The target was the RCK N-terminal domain of YbaL, a putative cation/proton antiporter from Escherichia coli. Its binding site was a largely hydrophobic patch where helix meets sheet, bordered by charged and polar side chains.

Target sequence: CNHALLVGYGRVGSLLGEKLLASDIPLVVIETSRTRVDELRERGVRAVLGNAANEEIMQLAHLECAKWLILTIPNGYEAGEIVASARAKNPDIEIIARAHYDDEVAYITERGANQVVM

Starting nanobody (VHH): QVQLQESGGGLVQAGGSLRLSCTTSGFTSALDAISWFRQAPGEEREFVGAIWWLFDSTDYADSVKGRFTISRDNAKNTFYLQMNSLKTEDTAVYYCAKPKKTFRSRRVEDYAYWGQGTQVTVSS

Predicted structure:
């Protein structure tokens, strides 16, 4: 509880994650790559293998008591779907999502993100 | 509790430079955006610029873009506003501010925590 949920630990996600870890912010990573999850777990970082669009995966990551949800996945429409689902489960969570295109910003914001970063 | 304190204001000639400091405490600056605003006498507070360290994100008002730079100290508790090529219209009280939630905004009403302000006076 009171942790940051970070979806995606690729190029962008790992940069954000390392900054969060260096700041002593409790972190749980959600990743679809088994290799990335295994590497994180070897370092003592909590990681959940799966797709964040799946409610069971978010339940394992304790979405209901997380303080932040940070999305770094490349597909903005998939990000918007995750945002909408997460907002429904945790109305107070602060949601920050990365977007690659201007039209994604409006979509993701409409779905419930507090801020979209390009 | 959340506290912000500005310093570094003073009198400077037009064309000169000045660096303001914003010392912060009571929150994790890695997640929060920090913004600078300014207020000239008889005017509303106006957005100057913002930094959101986590995302390496900066934003500047058009009136200061290219002349002002916001940065963060290595100790992670101090933010700077470097002001170059100063003009008389830059004369104002400068404030640093933090929003209630973790986001970046140009809007004064989105900011809940403010410093006391520091006076910058640019003479011609």
């Amino acid at each position: 509880c009171n942790h940051a949920l970070l979806v995606g630990y690729g190029r962008v996600g790992s940069l954000l994650g390392e900054k969060l870890l260096a700041s002593d912010i409790p972190l749980v990573v959600i990743e679809t790559s088994r290799t990335r999850v295994d590497e994180l777990r070897e370092r003592g970082v909590r990681a959940v293998l799966g797709n964040a669009a799946n409610e069971e995966i978010m339940q394992l990551a304790h979405l209901e008591c997380a303080k932040w949800l940070i999305l770094t996945i490349p597909n903005g429409y998939e990000a918007g779907e995750i945002v909408a689902s997460a907002r429904a489960k945790n109305p107070d969570i602060e949601i920050i999502a990365r977007a690659h295109y201007d039209d994604e910003v409006a979509y993701i914001t409409e779905r419930g993100a507090n801020q979209v970063v390009m | 509790q959340v506290q912000l304190q500005e310093s570094g204001g003073g009198l400077v000639q037009a064309g000169g430079s000045l660096r303001l400091s914003c010392t912060t405490s009571g929150f994790t600056s890695a997640l929060d955006a920090i913004s600078w605003f300014r207020q000239a006498p008889g005017e509303e507070r106006e957005f100057v610029g913002a930094i959101w360290w986590l995302f390496d994100s900066t934003d500047y008002a058009d009136s200061v873009k290219g002349r002002f730079t916001i940065s963060r100290d290595n100790a992670k508790n101090t933010f700077y506003l470097q002001m170059n090529s100063l003009k008389t219209e830059d004369t104002a009280v400068y404030y640093c501010a933090k929003p209630k939630k973790t986001f970046r905004s140009r809007r004064v009403e989105d900011y809940a925590y403010w410093g006391q302000g520091t006076q910058v006076t640019v003479s011609s």

On the target, the site comprised helical Leu16, Lys19, Leu20 and Ser23, strand residues Trp68, Ile70, Glu94, Ile96, Gln115 and Val117, and loop residues Ile25 and Asn114. The nanobody's CDR1 lay near Ile25, CDR2 reached from Lys19 across to Val117, and CDR3 ran past Glu94 and Gln115. All structures and binding outcomes here were computed, not measured. Each candidate was made from, and compared with, the best design so far, called the reference.

Candidate 1, Lys101→Tyr/Arg104→Tyr in CDR3, was predicted to diminish binding. Lys101 had rested against target Glu94, and the backbone of Arg104 had hydrogen-bonded to target Gln115. The mutant could not be placed reliably, so losing a positive charge beside the glutamate was only a possible cause.

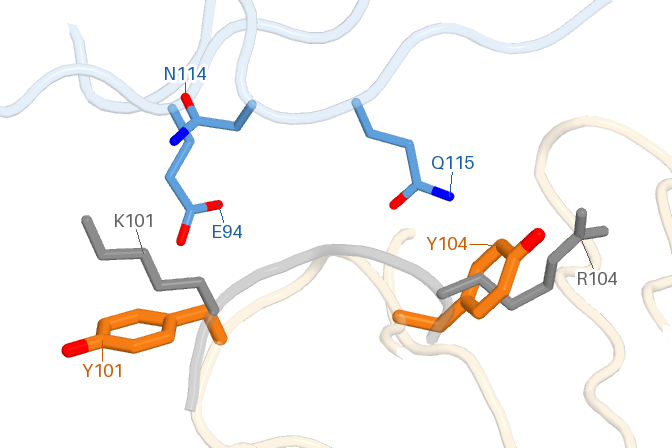
Lys101→Tyr/Arg104→Tyr near target Glu94, Asn114 and Gln115, with old side chains in gray, new ones in orange and target residues in blue. Here and below, any dashes link polar atoms that lie close in one sampled model; only those that persist from model to model count as bonds in the text.

Candidate 2, Phe55→Met/Phe103→Tyr, left computed binding about the same. Met55 in CDR2 kept the ring's contacts with target Leu16, Ile96 and Val117 and also reached Arg98, while Tyr103 touched target Asn114 as well as Gln115. Binder Leu54 lost its backbone hydrogen bond to target Lys19, so gains and losses may have cancelled. The starting design remained the reference.

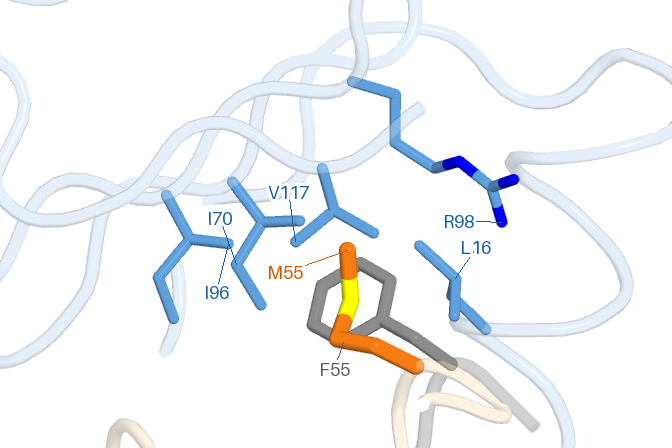
Phe55→Met among target Leu16, Ile70, Ile96, Arg98 and Val117.

Phe55→Met/Arg104→Ile, candidate 3, was disfavored by the calculation. It altered a side chain lying in the hydrophobic patch and a residue whose backbone bonded to target Gln115. With no trustworthy model of the new complex, neither mutation could be singled out.

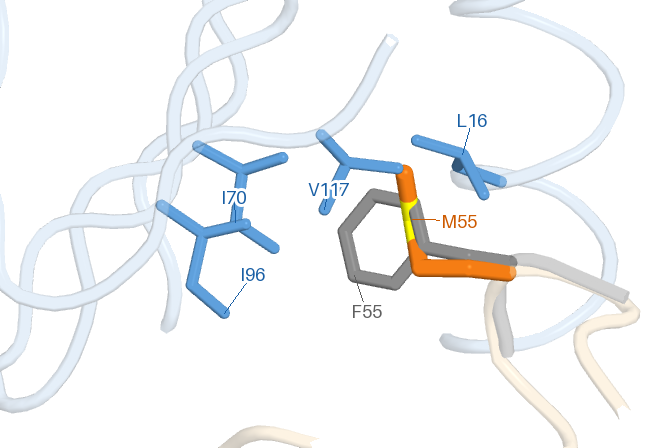
Phe55→Met with target Leu16, Ile70, Ile96 and Val117.

With Trp52→Met/Trp53→Leu/Lys101→Arg, candidate 4, computed binding went up slightly. Met52 retained target Ile96 and Gln115 but gave up Val117, and Leu53 only grazed target Lys19, which the tryptophan had leaned on. Arg101 added a salt bridge to target Glu94 and a hydrogen bond to the backbone of Asp92, as suits a guanidinium group. Binder Ala30 also settled against target Lys19 and bonded through its backbone to Ser23. The credit could not be divided, and all three mutations entered the reference.

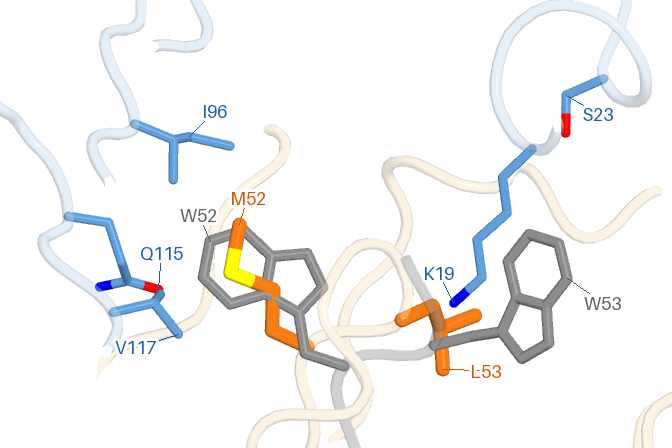
Trp52→Met/Trp53→Leu beside target Lys19, Ser23, Ile96, Gln115 and Val117.

Candidate 5 carried Phe103→Tyr/Arg104→Ile and was predicted to boost binding, so it became the reference. Tyr103 contacted target Asn114 and Gln115, where phenylalanine in the preceding reference had met only Asn114. Ile104 lost arginine's packing against target Gln115 but preserved the backbone hydrogen bond, which needs no particular side chain. These small shifts did not clearly explain the gain.

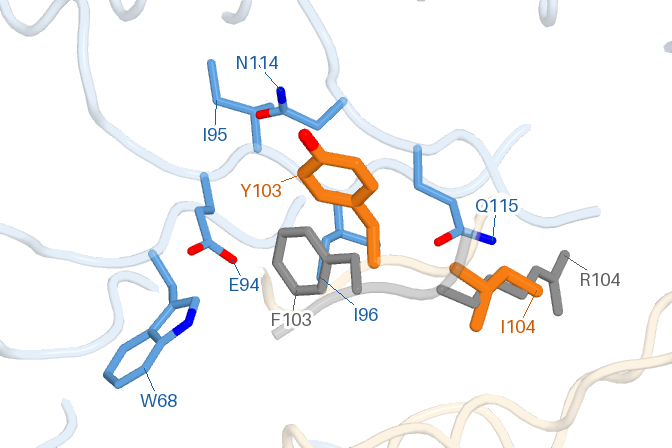
Phe103→Tyr/Arg104→Ile with target Trp68, Glu94, Ile96, Asn114 and Gln115.

Candidate 6, Phe55→Ile/Tyr103→Glu/Ile104→Tyr, was expected to be a far weaker binder. No dependable binding mode emerged. Branched isoleucine may have fitted poorly where the ring had spanned target Leu16, Ile96, Arg98 and Val117, or Glu103 may have been repelled by target Glu94, but neither idea was tested separately.

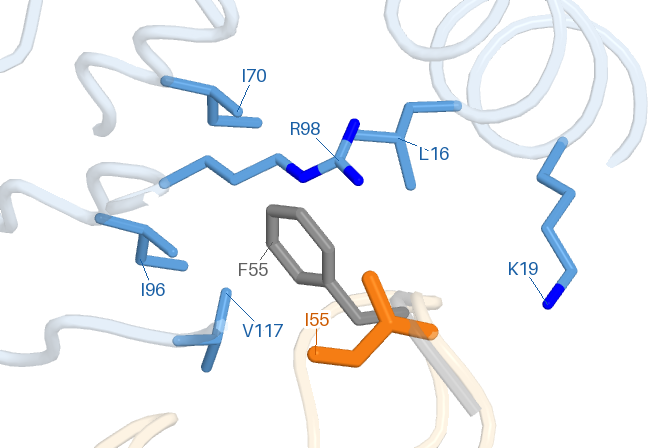
Phe55→Ile amid target Leu16, Lys19, Ile70, Ile96, Arg98 and Val117.

The reversion Tyr103→Phe, candidate 7, made little difference to predicted binding. Either ring lay against target Asn114 and Gln115, so the hydroxyl appeared dispensable. That pointed to Arg104→Ile as the likelier source of the gain in candidate 5. The reference kept Tyr103.

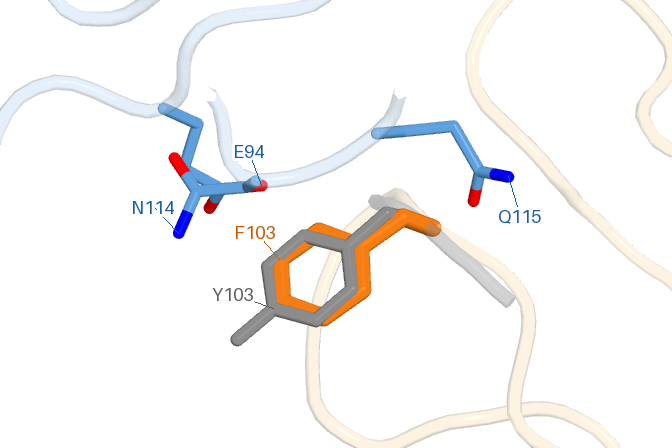
Tyr103→Phe next to target Glu94, Asn114 and Gln115.

For candidate 8, Phe55→Met/Thr102→Ala, computed binding went down sharply. Thr102 had hydrogen-bonded to target Trp68 and Glu94 through a hydroxyl that alanine lacks. Removing it along with the Phe55 ring may have been too much for this particular reference, although the mutant's placement was too uncertain to show what happened.

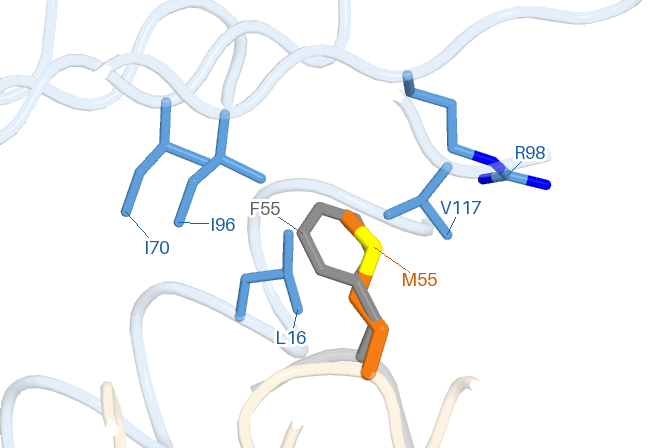
Phe55→Met facing target Leu16, Ile70, Ile96, Arg98 and Val117.

Leu31→Met in CDR1, candidate 9, was neither favored nor disfavored by the calculation. Methionine stayed on target Leu20 and Trp68 and exchanged Ile25 for Ile70. A flexible hydrophobic side chain of similar size seemed to do the same job, and Leu31 was retained.

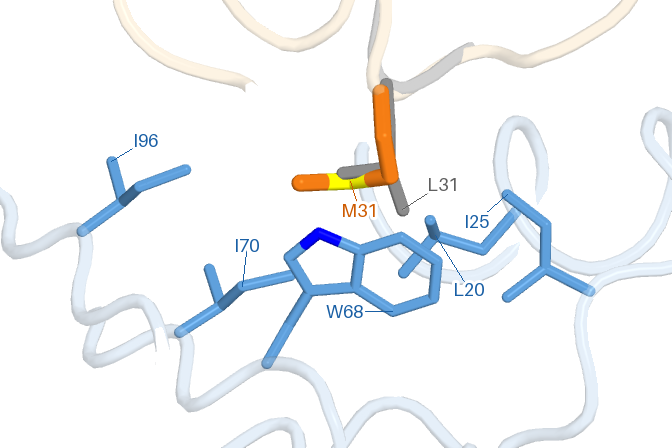
Leu31→Met among target Leu20, Ile25, Trp68, Ile70 and Ile96.

Candidate 10, Ser57→Asn in CDR2, was expected to be a stronger binder and took over as the reference. Serine had scarcely reached target Val117, whereas the longer asparagine rested against it, probably extending coverage at the rim of the hydrophobic patch. Binder Arg101 also regained its hydrogen bond to the backbone of target Asp92, lost in candidate 5.

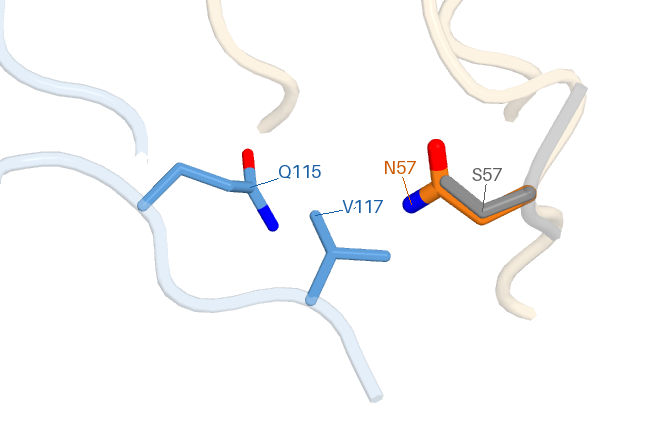
Ser57→Asn beside target Gln115 and Val117.

Candidate 11, Leu31→Tyr/Tyr103→His, was predicted to diminish binding greatly. Tyr31 left leucine's place on target Leu20, Ile25 and Trp68 for Lys19 and Ser23, hydrogen-bonding to the Lys19 backbone. Binder Ala30 lost its hold on those same residues, and binder Leu53 lost a backbone hydrogen bond to target Lys19. Since His103 kept tyrosine's partners, an oversized ring at position 31 was the more plausible cause, though it was not isolated.

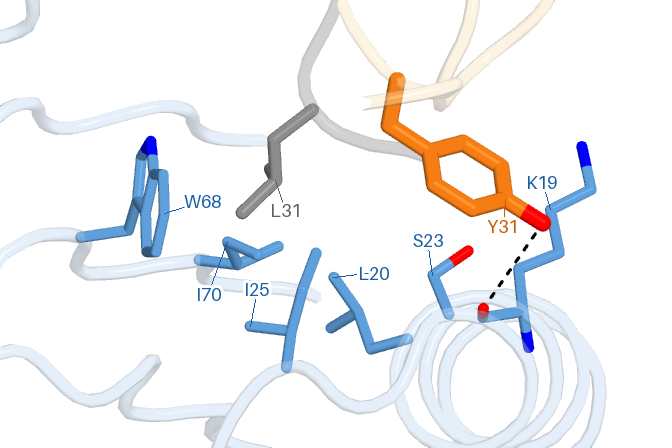
Leu31→Tyr with target Lys19, Leu20, Ser23, Ile25, Trp68 and Ile70.

With Ser29→Asp/Met52→Gln, candidate 12, computed binding held roughly level. Position 29 remained peripheral, and polar Gln52 only brushed target Gln115, where methionine had sat more closely. New contacts, such as binder Thr28 on target Ile25, may have offset hydrogen bonds lost by binder Ala30 and Thr102. Neither mutation was kept.

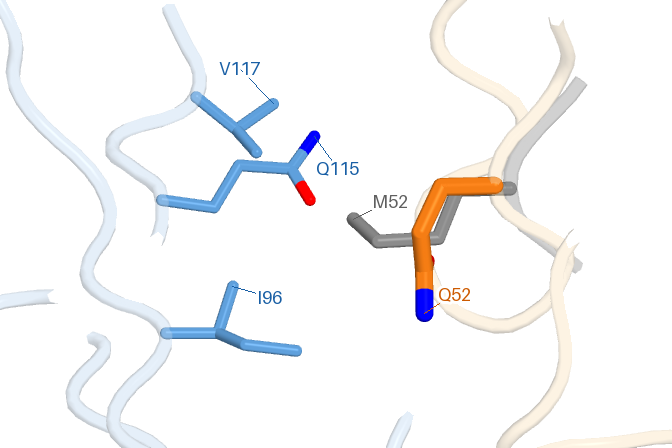
Met52→Gln near target Ile96, Gln115 and Val117.

Phe55→Met/Pro99→Gly, candidate 13, was favored by the calculation, and both mutations were carried forward. Met55 covered target Leu16, Ile96 and Val117 without the ring's Arg98 contact, and binder Tyr103 gained contact with target Glu94. Neither residue at position 99 engaged the target consistently. Replacing rigid proline with glycine may have let CDR3 settle differently, but the contacts did not establish that or separate the two effects.

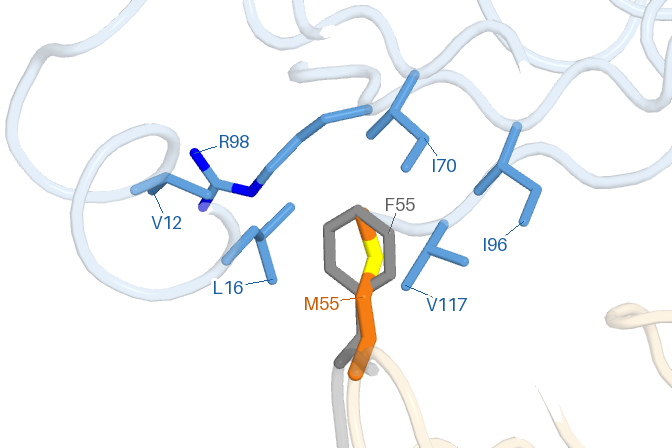
Phe55→Met with target Val12, Leu16, Ile70, Ile96, Arg98 and Val117.

Candidate 14, Thr28→Ile/Asn57→Ala, was expected to bind about as well as the reference and was not adopted. Position 28 had no lasting contact before or after, and alanine still touched target Val117. This suggested that position 57 did not require asparagine's amide or length, and that serine's small polar side chain had simply suited the valine less.

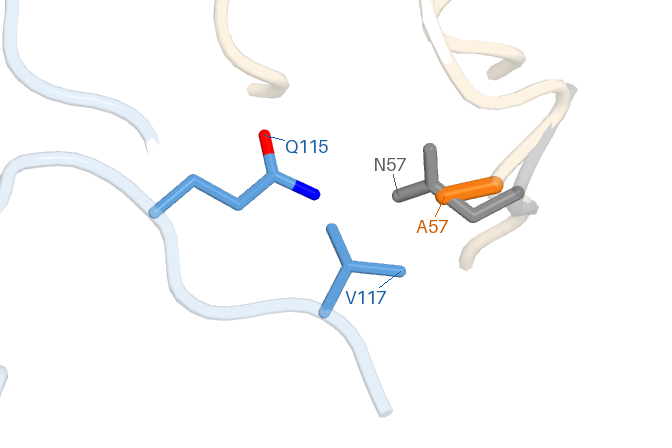
Asn57→Ala alongside target Gln115 and Val117.

Candidate 15, Leu31→Val/Met55→Arg, was strongly disfavored by the calculation. It shortened the side chain reaching target Leu20, Ile25 and Trp68, and put a charge where methionine had covered target Leu16, Ile96 and Val117. Either could have spoiled the hydrophobic fit, but the modelled complex was too unreliable to tell.

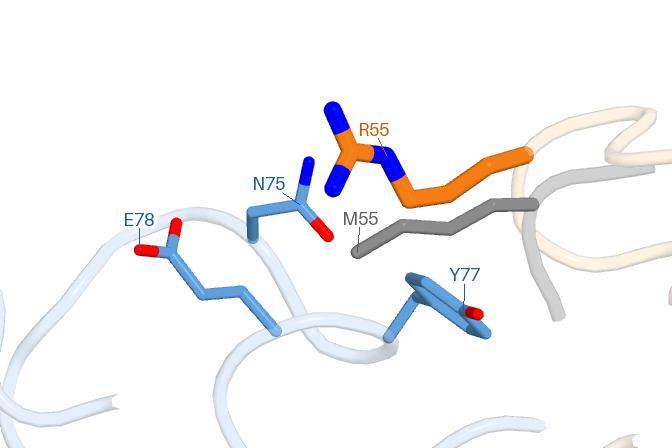
Met55→Arg, with the old binder laid onto the new pose and target Asn75, Tyr77 and Glu78 drawn.

Thr102→Ala alone, candidate 16, was predicted to boost binding slightly and joined the reference. The side-chain hydrogen bonds to target Trp68 and Glu94 disappeared, as did contact with Ile96, while the backbone bond to Glu94 survived. Lost contacts did not explain a gain, though the hydroxyl may barely have repaid the cost of shedding water. The same Met55 and Ala102 had fared badly in candidate 8, which lacked only Asn57 and Gly99, so one or both of those apparently made the pair acceptable.

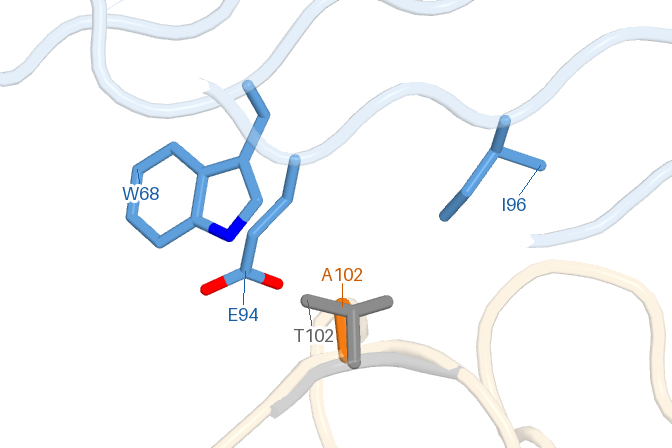
Thr102→Ala beside target Trp68, Glu94 and Ile96.

Candidate 17, Ser29→Asp/Ala102→Ser, produced no appreciable change in computed binding. Serine restored a side-chain hydrogen bond to target Glu94, and binder Arg101 formed a salt bridge there, but binder Ala30 lost its bond to target Ser23. Asp29 stayed at the fringe. The added polar contacts brought no evident net benefit, and the reference stood.

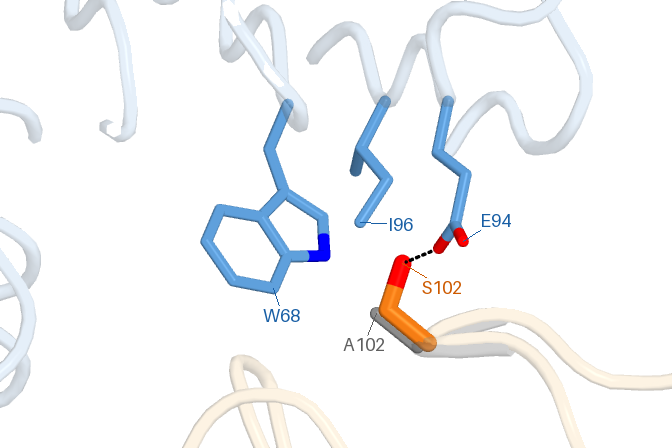
Ala102→Ser near target Trp68, Glu94 and Ile96.

Ser29→Asp/Met52→Gln/Arg106→Tyr, candidate 18, was expected to be a weaker binder. Asp29 moved against target Ile25, but Gln52 largely gave up methionine's contacts with target Ile96 and Gln115, and binder Ala30 came away from target Lys19 and Ser23. Position 106 had no persistent partner either way. Because the first two mutations had been neutral together in candidate 12, the loss could have reflected an indirect effect of Tyr106 or a greater need for Met52 in this reference.

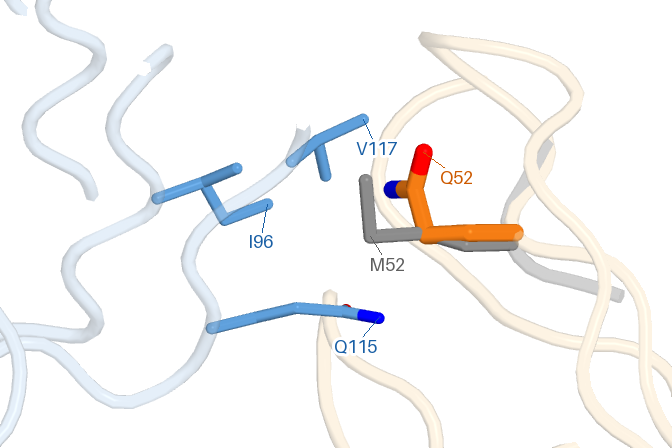
Met52→Gln facing target Ile96, Gln115 and Val117.

Candidate 19, Ser29→Asp by itself, left predicted binding essentially unchanged and was not kept. Like serine, aspartate only skimmed target Ser23 and Ile25. The loss in candidate 18 therefore probably involved Gln52, Tyr106 or both.

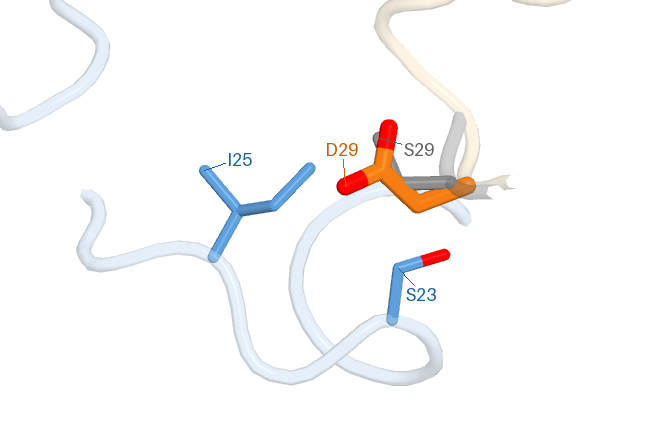
Ser29→Asp next to target Ser23 and Ile25.

The best design overall was candidate 16, which had a confidently modelled interface and was predicted to bind far better than the starting nanobody. It carried Trp52→Met/Trp53→Leu/Phe55→Met/Ser57→Asn in CDR2 and Pro99→Gly/Lys101→Arg/Thr102→Ala/Phe103→Tyr/Arg104→Ile in CDR3.

Final sequence: QVQLQESGGGLVQAGGSLRLSCTTSGFTSALDAISWFRQAPGEEREFVGAIMLLMDNTDYADSVKGRFTISRDNAKNTFYLQMNSLKTEDTAVYYCAKGKRAYISRRVEDYAYWGQGTQVTVSS

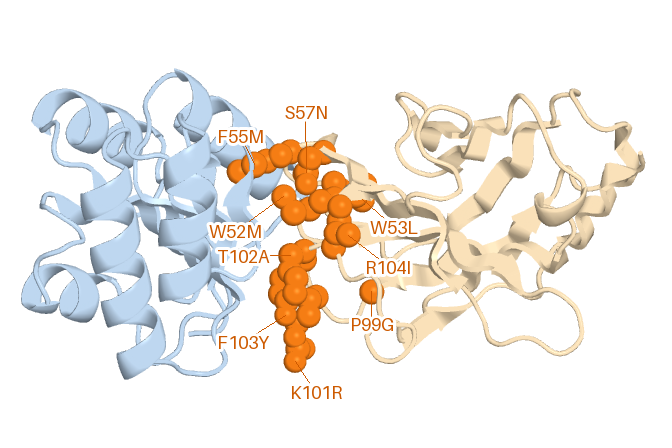
The whole final complex, with the target in pale blue, the binder in pale orange and side chains that differ from the start as orange spheres.

Against this target, the predictions favored medium-sized hydrophobic side chains across the central patch: binder Leu31 (or methionine) on target Leu20 and Trp68, Leu54 on target Leu16, Leu20 and Ile70, Met52 on target Ile96, and Met55 on target Leu16 and Val117. Phenylalanine also served at 55, and asparagine or alanine at 57 covered the edge of the valine. Along the helix, binder Asp56 paired with target Lys19, supported by backbone hydrogen bonds from Leu53 and Leu54 to that lysine and from Ala30 to target Ser23. Positions 30, 54 and 56 were never varied, so their roles rested on the modelled contacts alone.

In CDR3, the favored arrangement used backbone hydrogen bonds from position 102 to target Glu94 and from 104 to target Gln115. It had glycine at 99, arginine at 101, a small residue at 102, tyrosine or phenylalanine at 103 and isoleucine at 104, with little to gain from extra hydroxyls. The predictions disfavored combinations containing tyrosine or valine at 31, arginine or isoleucine at 55, glutamate or histidine at 103, or tyrosine at 101, 104 or 106, although none of these was tested alone. Even Met55, Ala102 and Ile104 had appeared in losing candidates, so the calculation favored them only with suitable residues around them.